# Designing a nanobody against YafP

The target is the acetyltransferase YafP from Erwinia: MEMIIRRYLPADFPQVIAVFRRAIRSISARDYSQQQTDAWSQADPDELRRRLDSSDVWVASHDNIIAGFTNLEAGGYLDLLFTDPEYQRNGVATLLLDKLERAAIEKGLTHIMTEASITAKPFFMQRGYQLVEQQSVVVRGQEFINFRMRKPLLSLG

The starting nanobody, numbered sequentially along its chain: QVQLQESGGGLVQPGGSLRLSCSASGSSLSEYDVGWYRQALGKQRELVANIGDKGIIYYIDSVKGRFTISRDNAKNMVYLQMNSLKPEDTAVYFCNARKSGPFFFEDSEDYWGQGTQVTVSS

A model of the two together, with the target as the first chain:
């Protein structure tokens, strides 16, 4: 059955927030403590909806099940990229990122910026994102190390 | 360790067809997500089609209905059938094999072929 990458619709939100929470809870204990993943996964639904509503959002859909989502904020900031654990090993994150990068090129952006988790850093490195800096952020009382990363785009050729 | 070899590129007229093949040695492709990417001169490499190790297929919008990706695990091959070719399909086409770990961002292996040229000339 074919995977579809399409624009997010407000009706997708219940599945999107469920994917967000499941993805974070499945993060390797190698990289994060249970307290960190619990804090991260407790996103306020209204806040997450506002972040999605204020950006360009795509979902990966298979048999009407949302397998993942990503968003691109104005100015070229990749805010969210999450995949459902049940769709691991189907390349969903790669498909979403390629769609987002294509959209960024079509908008005339010259680069994409993101803040990658410890877990996501190798994924972005392999796809041409370059480390700008390591930083520490606090989410609901828990400290996280993340990595500001940047990818130049060739859209100006 | 996987070695990938593309074949089947060439020069065709608009509206023509080509079938690209990606053969693998060293390991079975059955455990890999396999994608076809293309790169035109001076442009960023872009995904064209992907077939996951569980058989889930994806195409970018510009090739839907014209291109078909398929996998033959017995022959350790992945194919891209390209029909109704247009000048904008002109590019070097690369086969990519990627093995995702059990975690959604964890990639343990990523292999690329050397590419095969497809030229669609009017």
């Amino acid at each position: 059955m074919e995977m579809i990458i399409r624009r997010y619709l407000p009706a997708d939100f219940p599945q999107v927030i469920a994917v967000f929470r499941r993805a974070i809870r499945s993060i390797s204990a190698r990289d994060y403590s249970q307290q960190q993943t619990d804090a991260w996964s407790q996103a306020d639904p209204d806040e997450l909806r506002r972040r999605l509503d204020s950006s360009d959002v795509w979902v990966a859909s298979h048999d009407n099940i949302i397998a993942g989502f990503t968003n691109l904020e104005a100015g070229g900031y990749l805010d969210l990229l999450f995949t459902d654990p049940e769709y691991q090993r189907n390349g969903v994150a790669t498909l979403l990122l390629d769609k987002l990068e294509r959209a960024a090129i079509e908008k005339g952006l010259t680069h994409i910026m993101t803040e990658a988790s410890i877990t996501a850093k190798p994924f972005f490195m392999q796809r041409g994102y370059q480390l700008v800096e390591q930083q520490s952020v606090v989410v609901r009382g828990q400290e996280f190390i993340n990595f500001r990363m940047r990818k130049p785009l060739l859209s100006l050729g | 360790q996987v070695q990938l070899q593309e074949s089947g590129g060439g020069l065709v007229q608009p509206g023509g067809s080509l079938r690209l093949s990606c053969s693998a040695s060293g390991s079975s492709l059955s455990e890999y997500d396999v994608g076809w990417y293309r790169q035109a001169l001076g442009k960023q490499r872009e995904l064209v089609a992907n077939i996951g190790d569980k058989g889930i297929i994806y195409y970018i919008d510009s090739v839907k209905g014209r291109f078909t990706i398929s996998r033959d695990n017995a022959k350790n091959m992945v194919y891209l059938q390209m029909n109704s070719l247009k000048p904008e399909d002109t590019a070097v086409y690369f086969c990519n094999a990627r093995k995702s770990g059990p975690f959604f961002f964890e990639d343990s292996e990523d292999y690329w072929g050397q590419g095969t040229q497809v030229t669609v000339s009017s």

Every structure and binding outcome here is a computed prediction, and nothing has been measured.

1. What do Ile56→Asn, Arg98→Thr and Asp110→His do to the starting design, our first reference? They are predicted to weaken binding. The candidate has no reliable pose, so explanations are tentative. In CDR2, Ile56 lies against target Met3, His62, Tyr87 and Asn90, a partly hydrophobic patch that may suit polar asparagine poorly.

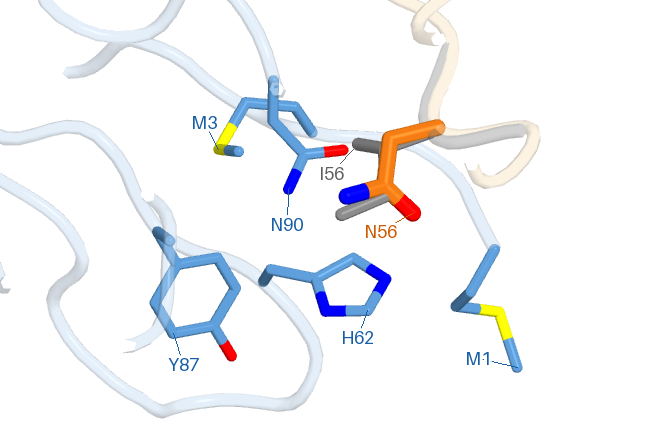
Ile56→Asn on the reference pose near target Met3, His62 and Tyr87, with the old side chain gray, the new one orange and target residues blue. Here and below, any dashes link polar atoms that lie close in one sampled model; the discussion ignores those that don't recur across predictions.

2. How do Phe104→Arg, Phe105→Leu and Glu106→Asp fare in CDR3? They are expected to hurt, and the placement becomes uncertain. The reference's Phe105 rests on target Ala93, Thr119, Ala120 and Phe123, while Glu106 forms a salt bridge with target Arg30. Shorter side chains may not reach these partners.

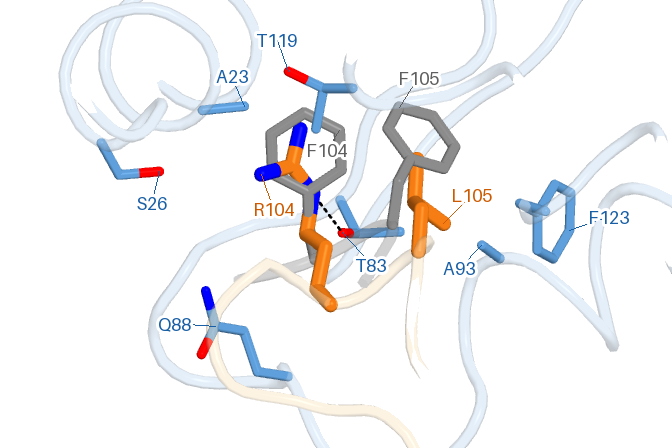
Phe105→Leu and Phe104→Arg near target Thr83, Ala93 and Phe123.

3. What follows from Asp33→Ser, Asp53→Ala and Glu106→Tyr? The candidate is less likely to bind, by the model, and lacks a dependable pose. Neutral residues cannot reproduce the salt bridges from Asp53 to target Arg89 and from Glu106 to target Arg30, which may explain the decline.

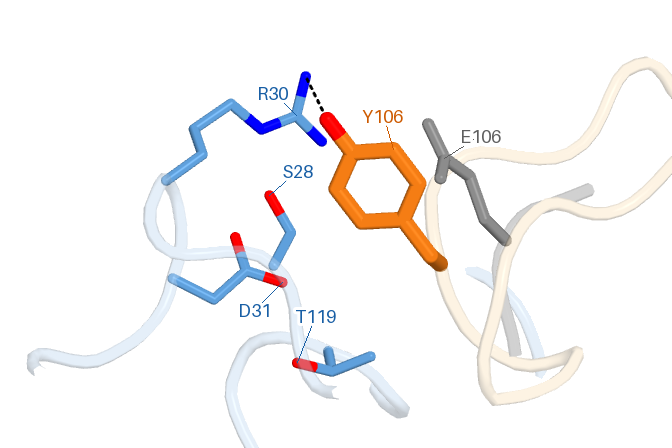
Glu106→Tyr near target Arg30 and Asp31.

4. Do Asn50→Ile, Lys54→Gln and Phe103→Gln help or hurt? They are predicted to be deleterious, with no convincing complex. In the reference these positions touch target Leu95, Asn90 and the Ile27/Thr119 pair, respectively. Losing the Phe103 ring from a partly nonpolar surface is one possible cause.

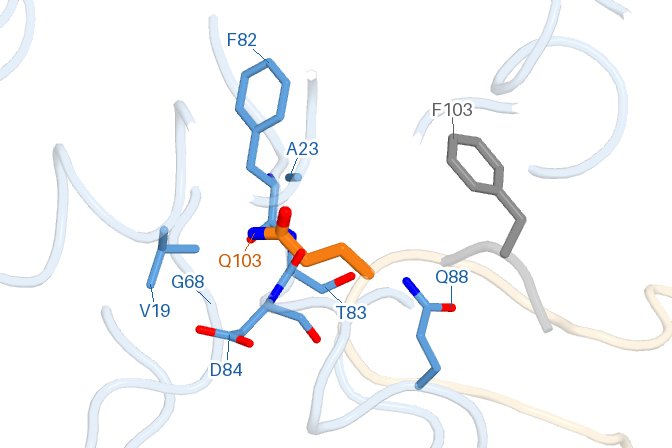
Phe103→Gln on the reference pose near target Ala23, Phe82 and Thr83.

5. What about Asp33→Ser, Ile57→Thr and Pro102→Gly? Binding is predicted to strengthen, and this candidate becomes the reference. In CDR1, Ser33 gives up a hydrogen bond to the target's Gly91 backbone but touches both Arg89 and Asn90, while binder Glu31 gains a salt bridge to that arginine. Thr57 keeps the backbone bond to target Met3, and Gly102 may loosen CDR3. Other contacts disappear, including binder Tyr37's bond to target Asp98, so the source of the gain is unclear.

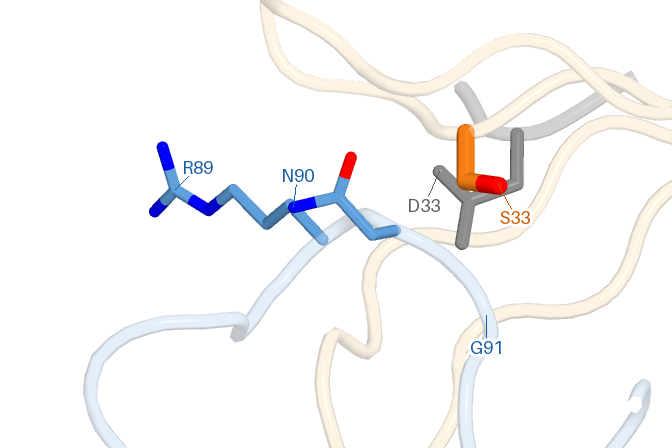
Asp33→Ser beside target Arg89, Asn90 and Gly91.

6. How does the new reference respond to Glu31→Arg, Asp53→Leu and Asp107→Ala? The model makes binding much less likely and offers no trustworthy pose. Glu31 and Asp53 both meet target Arg89. Removing both acids and adding a positive charge plausibly turns attraction into repulsion.

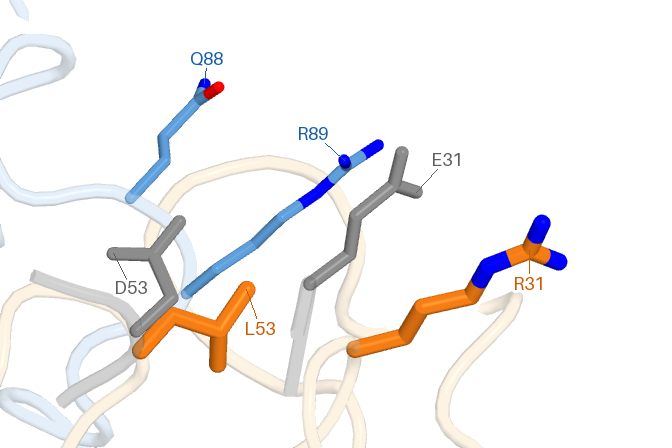
Asp53→Leu and Glu31→Arg near target Gln88 and Arg89.

7. What is the effect of Thr57→Val, Tyr58→Met and Phe103→Tyr? They are expected to hurt badly, leaving the pose unresolved. Methionine lacks the flat ring that Tyr58 lays on target Met3, Ile5 and Leu95. Phe103 now sits against target Leu81, Ala120 and Phe123, where an added hydroxyl might find no partner.

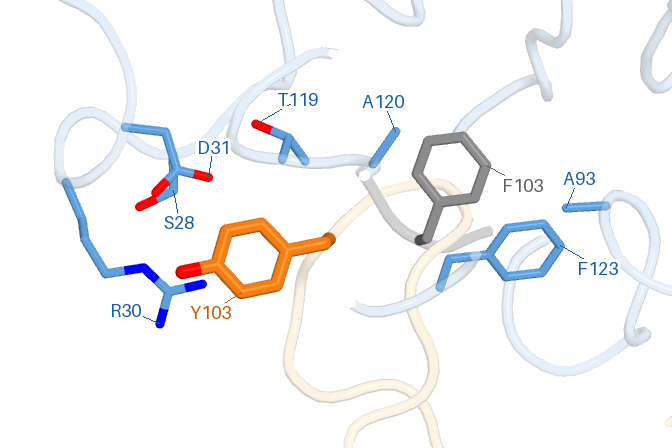
Phe103→Tyr on the reference pose near target Ala93, Ala120 and Phe123.

8. Where do Ser33→Tyr, Ile56→Val and Gly102→Thr lead? They are predicted to be beneficial and pass into the reference. Tyr33 covers target Arg89, Asn90 and Gly91 and hydrogen-bonds to target Thr94 and Arg127, a reach serine lacks. It is the likeliest contributor, since Val56 loses contact with target Tyr87 and Asn90, and Thr102 has no lasting partner.

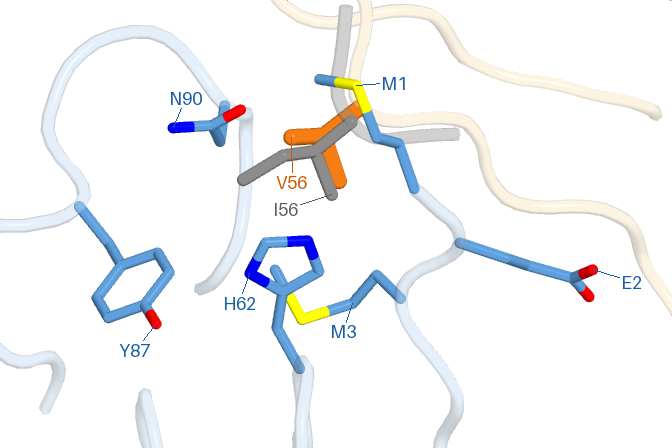
Ile56→Val near target Met3, His62, Tyr87 and Asn90.

9. What happens with Thr57→Leu, Gly101→Asn and Asp107→Thr? Predicted binding weakens sharply, and no pose is secure. Thr57 bonds to target Met1 and Met3 through its backbone, which leucine could also do, and the other two positions hardly engage the target. The contacts leave this result unexplained.

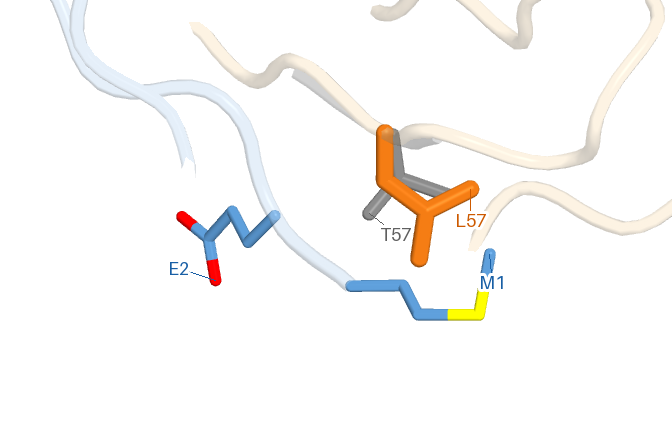
Thr57→Leu on the reference pose near target Met1 and Glu2.

10. How do Tyr33→Ser, Asp53→Arg and Phe105→Asn compare with the reference? They are predicted to be strongly deleterious, without a reliable placement. Serine probably cannot replace Tyr33's hydrogen bonds, and Arg53 would bring a like charge to target Arg89. Phe105 only grazes target Thr119 in this reference, so its share is hard to judge.

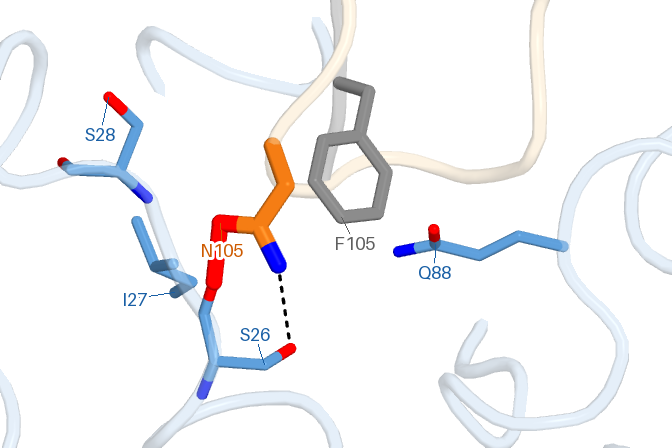
Phe105→Asn near target Ser26, Ile27 and Gln88.

11. What comes of Asn50→Ala, Asp53→Gln and Lys54→Glu, all in CDR2? The candidate is far less likely to bind, by the model, and its pose is uncertain. Asn50 hydrogen-bonds to the target's Asn90 backbone, which alanine's side chain cannot do. Gln53 also removes a negative charge beside target Arg89, and Glu54 may be poorly placed to compensate.

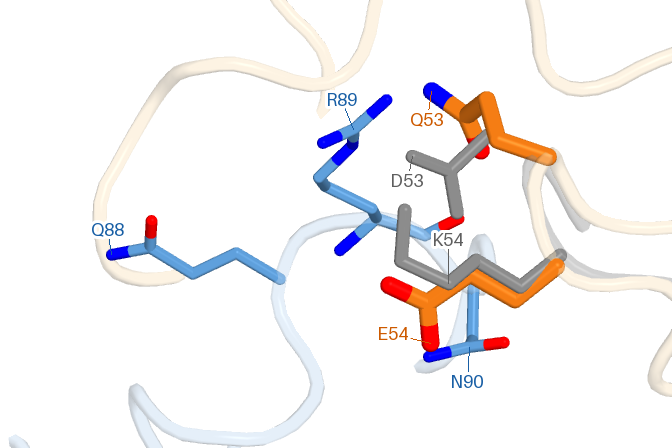
Asp53→Gln and Lys54→Glu near target Arg89 and Asn90.

12. What do Tyr33→Ser, Arg98→Gly and Ser100→Thr change? They are expected to hurt greatly. Ser33 touches only target Asn90, Thr100 brushes target Arg89, and binder Asp61 loses its salt bridge to target Lys99. Gly98 removes both a like charge and packing at target Arg127, which now pairs with binder Asp110. That exchange apparently cannot offset the losses.

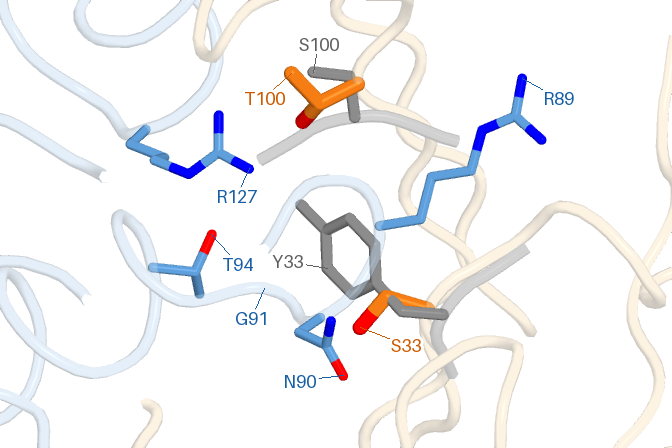
Tyr33→Ser and Ser100→Thr near target Arg89, Thr94 and Arg127.

13. How does the model judge Glu31→Gln, Tyr33→Leu and Asn50→Arg? It predicts much weaker binding and settles on no firm pose. Leucine lacks the tyrosine hydroxyl, and Gln31 removes an acid beside target Arg89. Arginine may also be too bulky for Asn50's place between target Asn90 and Leu95.

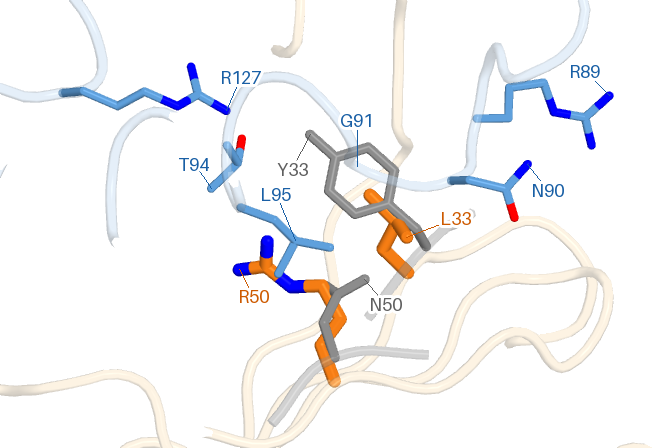
Tyr33→Leu and Asn50→Arg near target Asn90, Thr94 and Leu95.

14. What results from Gly55→Ala, Gly101→Ser and Phe105→Ile? The combination is predicted to be deleterious, although Ile105 gains packing on target Ala120 and Phe123. Ala55 and Ser101 merely skim target Met1 and Gln88, respectively. The contacts do not account for the decline, though replacing two glycines could strain the loops.

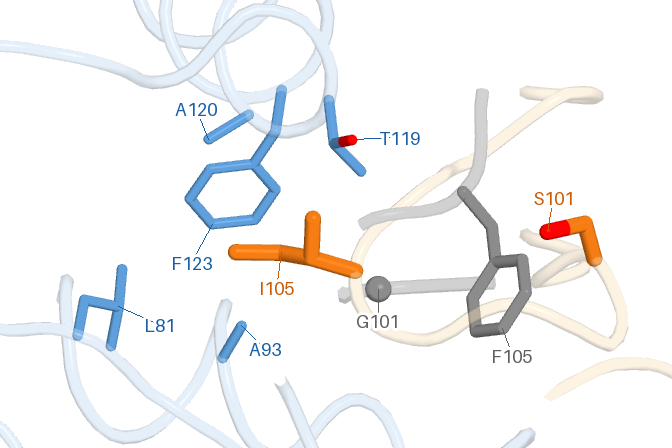
Phe105→Ile and Gly101→Ser near target Ala120 and Phe123, with the reference laid onto the candidate's pose.

15. And Tyr33→Ser, Gly101→Ser and Phe105→Trp? These are predicted to weaken binding greatly. Ser33 keeps only faint contact with target residues 89–91, Ser101 has no steady partner, and Trp105 just grazes target Thr83. Binder framework residues Glu46, Leu47 and Ile60 also lose contacts with target Arg102, suggesting a broadly looser fit.

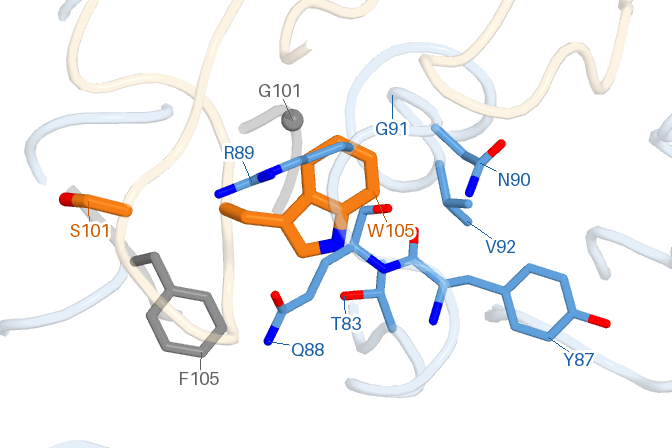
Phe105→Trp and Gly101→Ser near target Thr83 and Gln88, with the reference laid onto the candidate's pose.

16. Are Glu31→Phe, Thr57→Ile and Phe105→His tolerated? By the model, binding becomes far less likely. Phe31 makes little contact with target Arg89, Ile57 keeps the backbone bond to target Met3 but loses that to Met1, and His105 only brushes target Gln88. These losses appear to outweigh new packing by binder Val56 and Thr102.

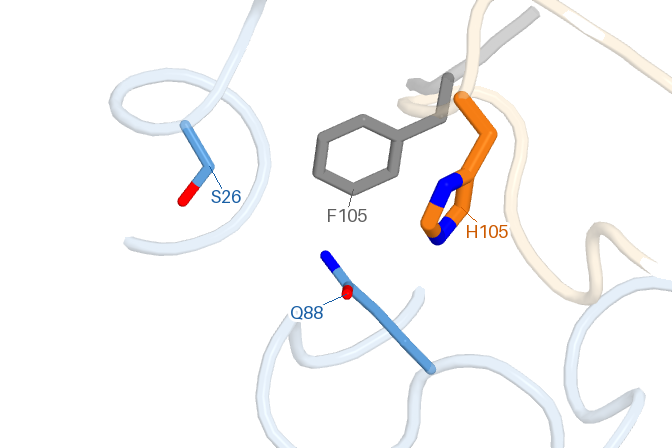
Phe105→His near target Ser26 and Gln88.

17. What is the outcome of Tyr33→Val, Asp53→Ala and Val56→Ile? They are expected to hurt severely. Val33 still covers target residues 89–91, Ala53 keeps the backbone bond to target Arg89, and Ile56 regains target Tyr87 and Asn90. With packing preserved, the likely costs are Tyr33's hydrogen bonds and Asp53's charge.

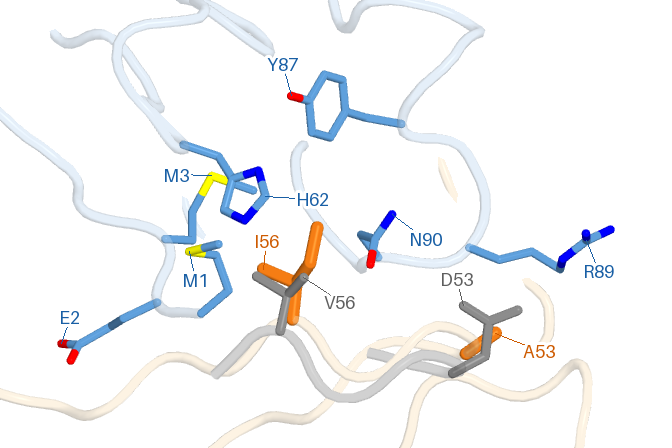
Val56→Ile and Asp53→Ala near target His62, Tyr87 and Arg89.

18. What do Val56→Ile, Asp107→Glu and Ser108→Thr bring? They are expected to help, and the candidate becomes the reference. Ile56 again extends to target Tyr87 and Asn90, this time with Tyr33 and Asp53 intact. Asp107 hardly reached target Gln126, whereas the longer Glu107 forms a salt bridge with target Arg127. Thr108 makes no stable contact, and some framework contacts are lost. Both the fuller packing and the new charge pair may contribute.

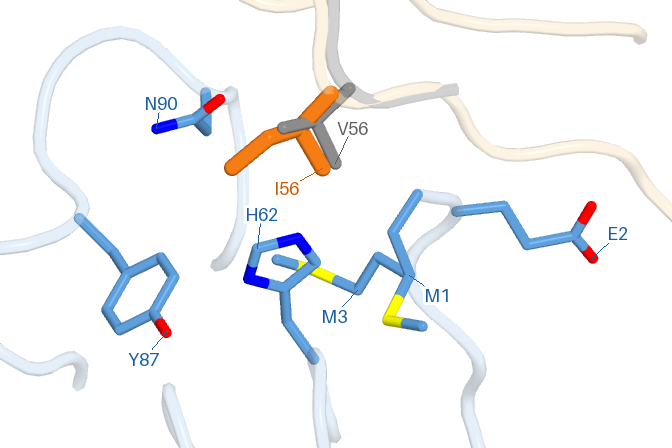
Val56→Ile near target Met3, His62, Tyr87 and Asn90.

Candidate 18 is the best overall, with a confidently modelled interface and a far better predicted chance of binding than the start. It carries Asp33→Tyr, Ile57→Thr, Pro102→Thr, Asp107→Glu and Ser108→Thr: QVQLQESGGGLVQPGGSLRLSCSASGSSLSEYYVGWYRQALGKQRELVANIGDKGITYYIDSVKGRFTISRDNAKNMVYLQMNSLKPEDTAVYFCNARKSGTFFFEETEDYWGQGTQVTVSS

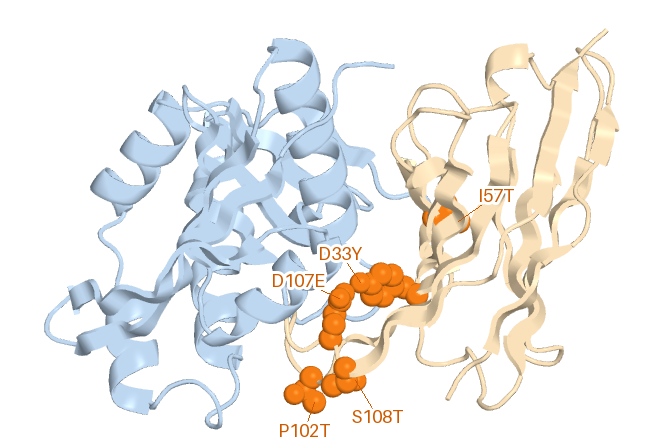
The final complex, with the target pale blue, the binder pale orange and side chains that differ from the start as orange spheres.

What does this target want from a binder? No substitution was tested alone, so the preferences are inferences. Around target residues 89–94, the predictions favor Tyr33 for packing and a hydrogen bond to Thr94, a compact polar Asn50, and an acidic Asp53 beside Arg89. They favor Ile56 and Tyr58 on the patch around target Met3, Ile5, Tyr87 and Leu95, with Thr57 pairing backbone to backbone.

In CDR3, they favor phenylalanines at 103–105. The loop's contacts shift between models, but Phe105 finally rests on target Leu81, Ala93, Thr119, Ala120 and Phe123. Binder acids Glu46, Asp61, Glu106 and Glu107 complement target Arg102, Lys99, Arg30 and Arg127, respectively.

The predictions argue against positive charges near target Arg89, shrinking Tyr33, and replacing Asn50, Asp53 or the CDR3 rings, even when a replacement appears to keep or add packing.